Fitting a nanobody to the strands of mouse CD2

A site built from β-strands poses a double chemical problem: exposed backbone groups need well-aligned hydrogen-bond partners, while the side chains between them need neighbors of matching shape and polarity. The site considered here, on the Ig-like V-type domain of the mouse T-cell surface antigen CD2, combined such backbone with hydrophobic side chains and several basic ones. All structures and binding outcomes described below came from computation, and none was measured.

The target sequence was: RDNETIWGVLGHGITLNIPNFQMTDDIDEVRWVRRGTLVAEFKRKKPPFLISETYEVLANGSLKIKKPMMRNDSGTYNVMVYGTNGMTRLEKDLDVRIL

The starting nanobody was: DVQLVESGGGSVQAGGSLRLSCAASGKTSNLLLRGWFRQAPGKEREGVAAGLIRYDSKYYADSVKGRFTVSLDNAENTVYLQMNSLKPEDTALYYCAAFVPSDDVTVTADTADYWGQGTQVTVSS

Co-folded model of the target and the binder:
Amino acid sequence: RDNETIWGVLGHGITLNIPNFQMTDDIDEVRWVRRGTLVAEFKRKKPPFLISETYEVLANGSLKIKKPMMRNDSGTYNVMVYGTNGMTRLEKDLDVRIL
Amino acid sequence: DVQLVESGGGSVQAGGSLRLSCAASGKTSNLLLRGWFRQAPGKEREGVAAGLIRYDSKYYADSVKGRFTVSLDNAENTVYLQMNSLKPEDTALYYCAAFVPSDDVTVTADTADYWGQGTQVTVSS
């Protein structure tokens, strides 16, 4: 129910897990958004496509951020998960704070 | 490998103070970060405070900011949590934790490399 706060460390990468979520075959899409911009996505019907080399959606839906994190990378990361029937299964905000 | 032992827990009235200690032993030279987590009955373990070993950088959960202070004594391999202005909501089992360097350092209850046994803090109204 509560937004999860995730602490990262300056100069290191971070992985954001989706709270209370398990990837299953009836999940069609996972979208990760930062400051209104789509930074990474998984779509079951399309070949893997990286929007940038910095962000990757892992097999379990988590967002791997592969760059050294900076203080201004702190803040809210949004995840939206859609089922194969087109319905929203989950929408969460994660509060990332960089030490 | 690394062992962490907490002490300093106990019972106190609301508004009071406690100081927790977490002594580390073993191969401690490779630690990056040490921190405190807590778990209240029926709740998930949550981050309270953390500090980088070689830098001033420290983090506090919003619920404790301004009341709790984490500090590190590298000569004693010990991290402290000074808890002031305690509230009944702070009642929990408090754990210290340690993290080693890696290219991905995510500081959560699921990712700590080492844990202590926990020390109980009880704050009565």

Residues are numbered sequentially along each chain, without an antibody numbering scheme. In the starting model, the binder's CDR3 paired backbone to backbone with CD2, joining D103 and V105 to target G13, and V107 to target W7. Binder D104 and T106 hydrogen-bonded to target T15. L32 in CDR1 touched target V9, while A50, L52 and Y59 in CDR2 together covered target W7, V9, R97 and L99. Framework D62 formed a salt bridge with target R97, which also lay near the like charge of binder K65. Each round applied one or more script-chosen swaps to the working design, the best-ranked sequence up to that point.

Round 1 made the CDR3 swap D104G, and predicted affinity fell sharply. The aspartate had rested against target G13 and I14, hydrogen-bonded to the side chain and backbone of T15, and paired with the charge of K64. The variant could not be placed reliably on CD2. Glycine offers none of that side-chain chemistry and may also have loosened the loop. The starting design was retained.

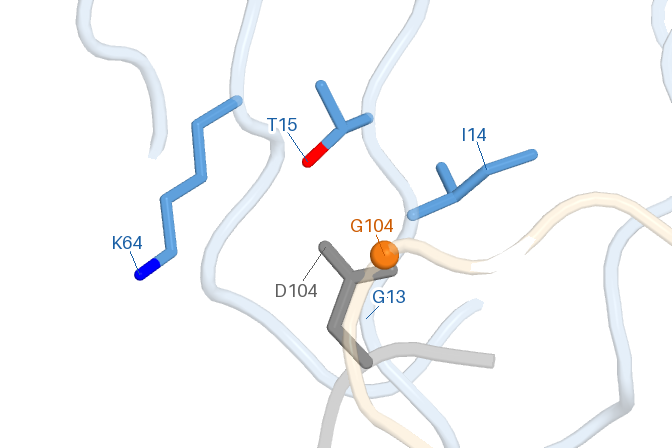
D104G beside target G13, I14, T15 and K64, with the old side chain in gray, the new residue in orange and target residues in blue. Throughout, dashed lines are the polar contacts of just the one model drawn; a bond that most other predictions lack is treated as absent in the text.

Round 2 combined P101D and V107I in CDR3, and the pair ranked higher, becoming the working design. Proline had made no consistent contact, whereas D101 hydrogen-bonded to target H12. I107 preserved the packing and backbone bond with target W7. Elsewhere, binder L32 gained contact with H12, while A50 lost W7, Y59 lost R97 and S102 lost its backbone bond to H12. The new polar bond was a plausible source of the gain, but this round could not separate the swaps.

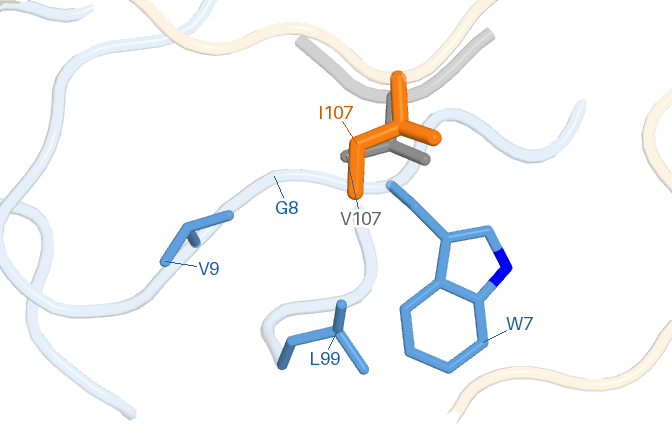
V107I with target W7, G8, V9 and L99.

In round 3, V105E was predicted to be severely damaging and was discarded. This CDR3 valine had nestled against target V9 and H12 while its backbone bonded to G13. Glutamate gave no dependable model of the complex. A carboxylate is costly to strip of water, so it was probably a poor occupant of this partly hydrophobic spot.

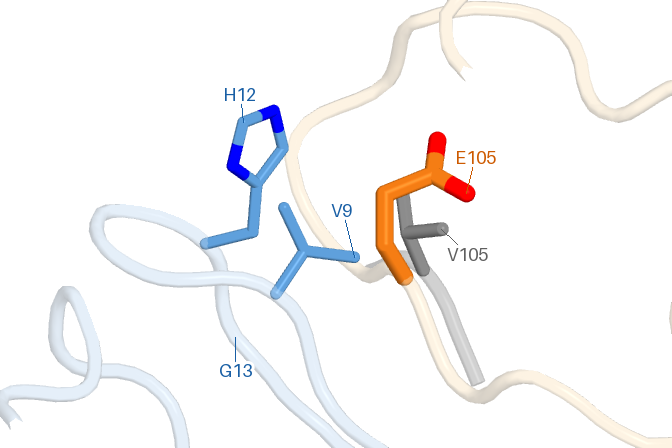
V105E with target V9, H12 and G13.

Round 4 paired L32F in CDR1 with S102P in CDR3 and ranked far below the working design. L32 had lain against target V9 and H12, whereas S102 only grazed H12. No convincing bound arrangement emerged. The phenyl ring might have crowded the interface, or proline might have distorted the loop, and neither swap was kept.

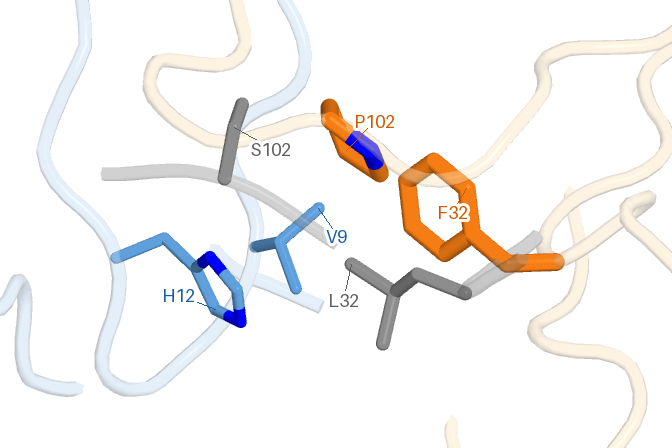
L32F and S102P with target V9 and H12.

Round 5 introduced T106W, which was expected to reduce affinity greatly and was rejected. Threonine at this CDR3 position had combined packing against target I14 with a hydrogen bond to the T15 backbone. The variant's position on CD2 was uncertain, but a bulky indole seemed unlikely to reproduce either interaction so close to the target strand.

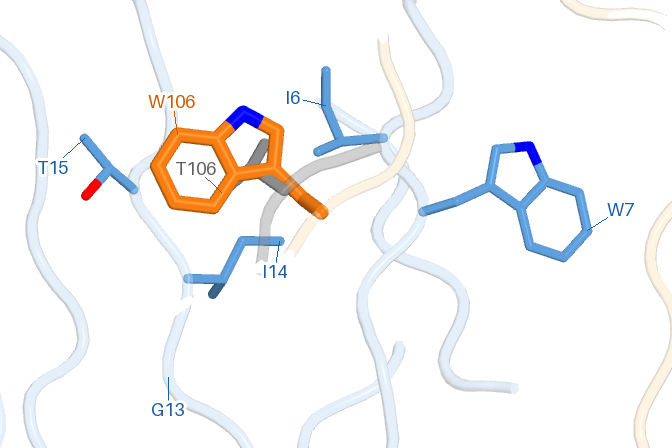
T106W with target I6, W7, G13, I14 and T15.

With L32N in round 6, the nanobody was predicted to bind far worse, so leucine stayed. Its contacts with target V9 and H12 gave way to a complex that could not be modelled with confidence. Asparagine is not much smaller than leucine but is far more polar, which suggested that this CDR1 position needed a nonpolar surface.

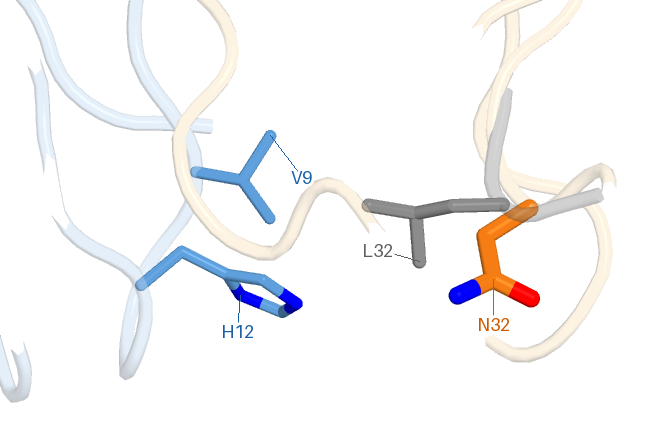
L32N, superimposed on the earlier design's pose, with target V9 and H12.

Round 7 tested V105P, and predicted affinity dropped steeply. Valine had supplied both packing against target V9 and H12 and backbone pairing with G13, and the proline variant found no reliable placement. Proline is nonpolar, but it lacks an amide hydrogen and restricts the main chain, so it probably disrupted the pairing. V105 was retained.

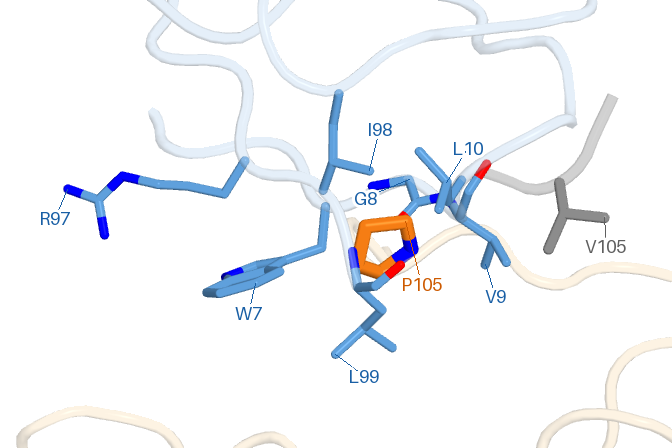
V105P, superimposed on the earlier design's pose, with target residues including W7, V9, R97 and L99.

Round 8 brought together Y59F, D103H and I107L, a set that ranked much lower and was dropped. Binder Y59 and I107 had both touched target W7, and D103 had by now added packing and a salt bridge with target K67 to its backbone bond. The new contacts could not be established. Loss of the negative charge, loss of the tyrosine hydroxyl and altered branching at position 107 were all possible causes.

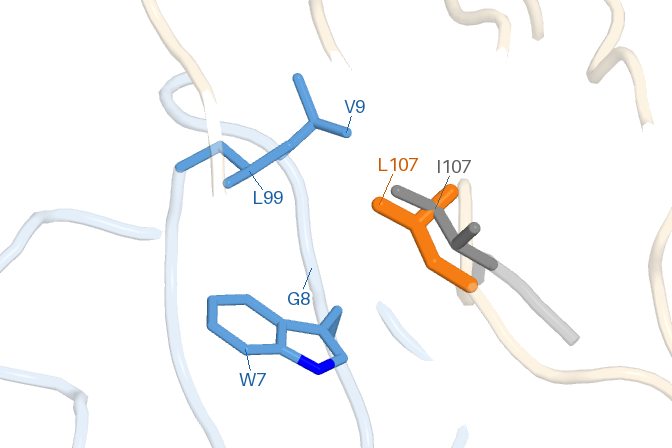
I107L with target W7, G8, V9 and L99.

In round 9, the CDR1 swap R34M was predicted to be advantageous and joined the working design. Neither arginine nor methionine made lasting contact with CD2, so the contacts did not explain the gain. An indirect effect on loop packing, or the removal of positive charge from a binder facing a basic site, remained conjecture.

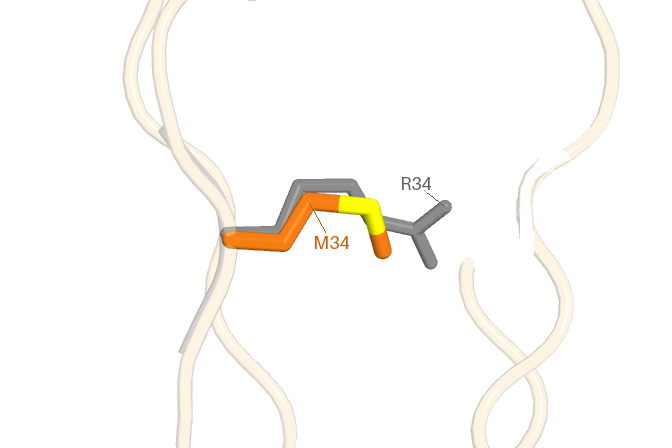
R34M, with no target residue near enough to be drawn.

Round 10 placed L52K in CDR2, and predicted affinity fell. Lysine still lay against target V9 and L99, as leucine had. Salt bridges appeared from binder D62 to target R97 and from D104 to target K64, and I107 reached V9, but D103 lost its hold on target K67. A charged group beside hydrophobic side chains probably cost more than these rearrangements returned, and leucine was kept.

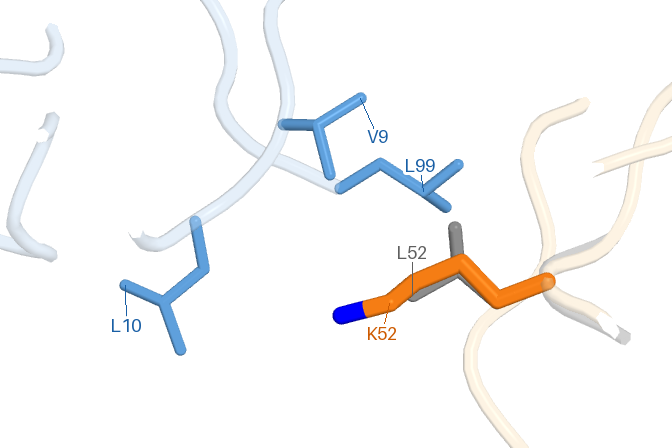
L52K with target V9, L10 and L99.

The swap in round 11 was T106S, which ranked far lower and was not adopted. Serine still touched target I14 but no longer hydrogen-bonded to the T15 backbone, despite having a hydroxyl of its own. Threonine's extra methyl group probably helped both to fill the space and to hold the hydroxyl in a useful orientation.

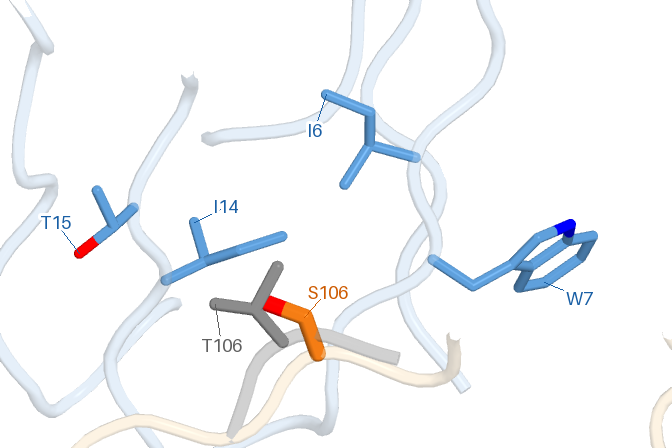
T106S with target I6, W7, I14 and T15.

Round 12 tried L32T, and the variant was predicted to bind much worse. It yielded no trustworthy complex to compare with leucine's packing against target V9 and H12. Threonine is shorter and more polar, so the result agreed with L32N in suggesting a need for hydrophobic reach. L32 remained in place.

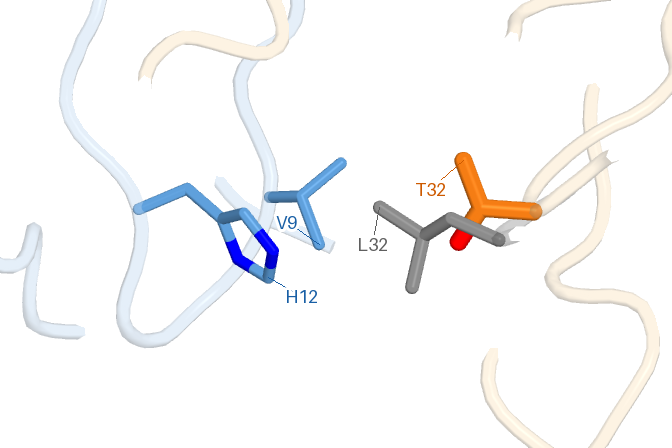
L32T with target V9 and H12.

Round 13 combined D101Y and D104Q, which together were expected to reduce affinity and were set aside. Y101 merely brushed target H12, where aspartate had made a hydrogen bond. Q104 touched target G13 and K64 and still bonded to T15, but lost I14 and the T15 backbone. Binder L32 and D103 also parted from target H12 and K67, respectively, although D62, S102 and I107 gained contacts. The short acidic side chains appeared to fit better, but the loss could not be assigned to either swap.

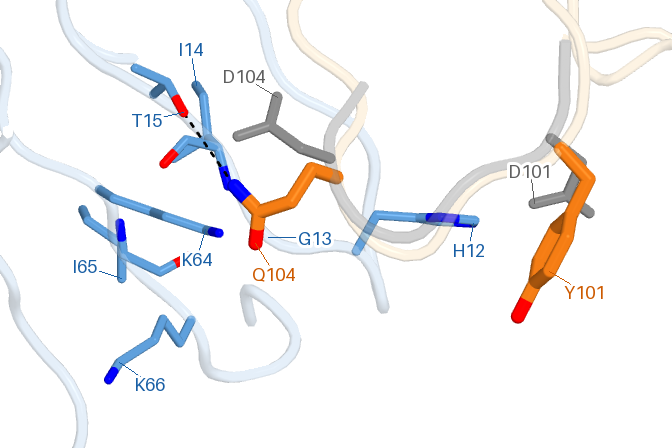
D101Y and D104Q with target residues including H12, G13, I14, T15 and K64.

In round 14, Y59I raised predicted affinity and was carried forward. In the working design, this CDR2 tyrosine had contacted target W7 and L99, and isoleucine kept both while adding R97. Binder A50 regained W7 and D62 formed its salt bridge with R97, although binder S57 lost contact with L99. The smaller, branched side chain may have let this face of the nanobody settle more snugly.

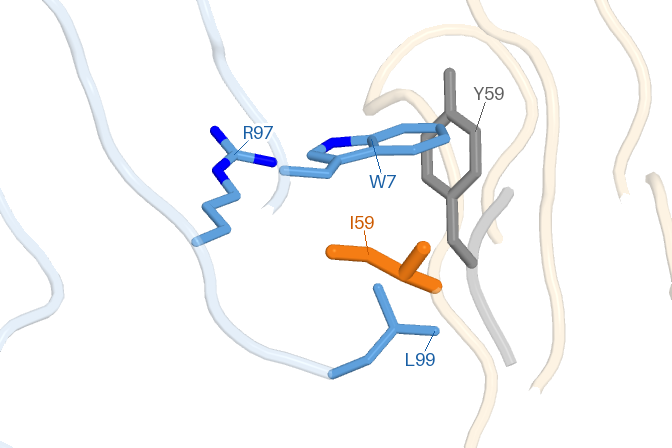
Y59I with target W7, R97 and L99.

Round 15 made the reversion I107V, which was predicted to be tolerated, with essentially no change in rank. Valine preserved the backbone bond and packing with target W7 but gave up isoleucine's contact with V9. That contact therefore seemed to matter little, and P101D became the likelier source of the gain in round 2, although the surrounding sequence had since changed. The working design kept I107.

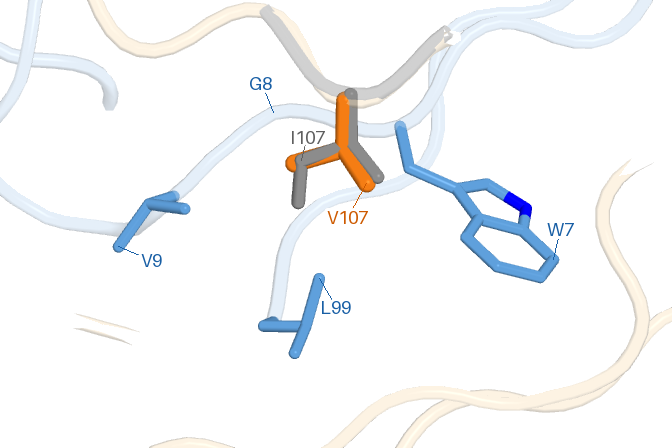
I107V with target W7, G8, V9 and L99.

Round 16 changed CDR3 with D101F, S102D and D104E, and the variant ranked lower. F101 lost the hydrogen bond to target H12, although D102 made one through its backbone. E104 maintained the bonds to target T15 but not the salt bridge with K64, and binder L32 and A50 lost V9 and W7, respectively. Net charge was unchanged, which suggested that the placement of the carboxylates mattered. No single swap could be blamed, and none was kept.

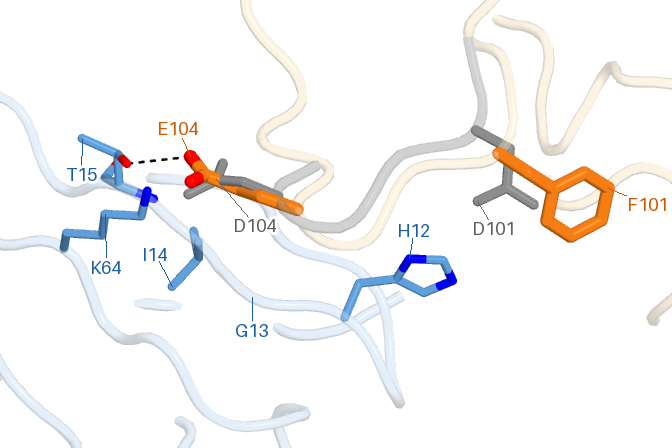
D101F and D104E with target H12, G13, I14, T15 and K64.

Round 17 applied D104Y, T106K and I107G, and predicted affinity fell a long way. Y104 lay against target G13, I14, K64 and K66 but made none of the aspartate's polar bonds. K106 kept a bond to the T15 backbone and touched I6, I14 and T15. G107 still paired with the W7 backbone but had no side chain to cover W7 or V9. The added packing apparently could not replace what was lost, and the set was rejected.

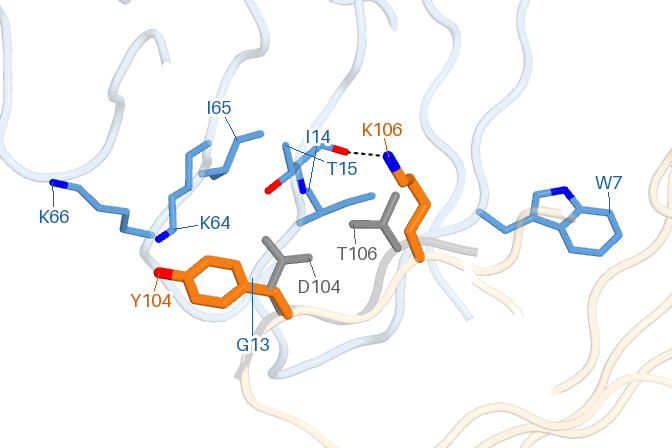
D104Y and T106K with target residues including G13, I14, T15, K64 and K66.

Round 18 introduced L33V in CDR1, I53T in CDR2 and A112V in CDR3, and the combination was predicted to bind better. V33 contacted target L99, whereas leucine had made no consistent contact. Positions 53 and 112 had no steady partner on CD2 before or after. The added hydrophobic contact offered the most direct explanation, but indirect effects of the other swaps could not be excluded. All three were kept.

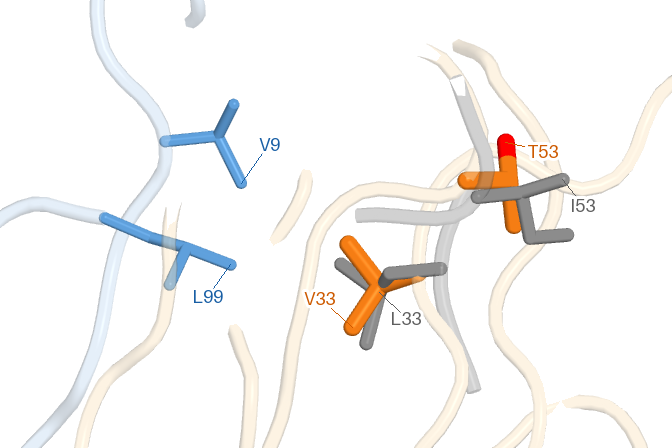
L33V and I53T with target V9 and L99.

That variant was the best overall and ranked far above the starting nanobody. It carried L33V, R34M, I53T, Y59I, P101D, V107I and A112V.

Its sequence was: DVQLVESGGGSVQAGGSLRLSCAASGKTSNLLVMGWFRQAPGKEREGVAAGLTRYDSKIYADSVKGRFTVSLDNAENTVYLQMNSLKPEDTALYYCAAFVDSDDVTITADTVDYWGQGTQVTVSS

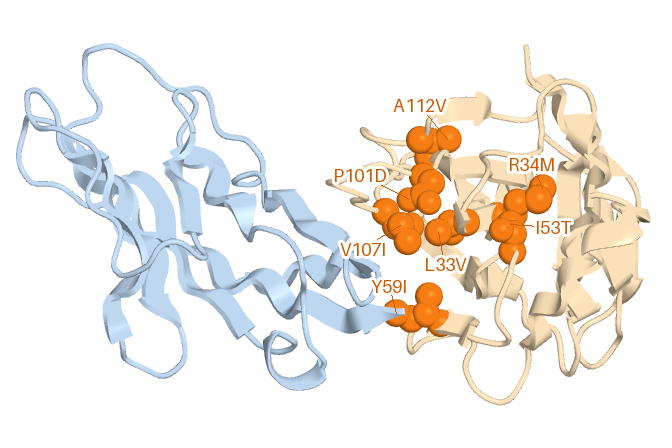
The whole final complex, with CD2 in pale blue, the nanobody in pale orange and side chains that differ from the start as orange spheres.

Taken together, the predictions favored a binder whose CDR3 backbone paired with target G13 and W7, supported by compact side chains. These were valine at 105 against V9 and H12, threonine at 106 against I14 and T15, and either valine or isoleucine at 107 against W7. They also favored aspartate at 104 for hydrogen bonding to target T15, though its salt bridge with K64 came and went and was absent from the final model. Aspartates at 101 and 103 suited target H12 and K67, on evidence drawn only from combined swaps.

Around that loop, the models preferred aliphatic side chains over target W7, V9 and L99: leucine at binder positions 32 and 52, isoleucine at 59 and, less certainly, valine at 33, with D62 nearby to pair with target R97. Methionine was preferred to arginine at 34 without any steady contact. The predictions argued against polar or charged replacements at 32, 52 and 105, glycine at 104, proline at 105, and either trimming T106 to serine or enlarging it to tryptophan.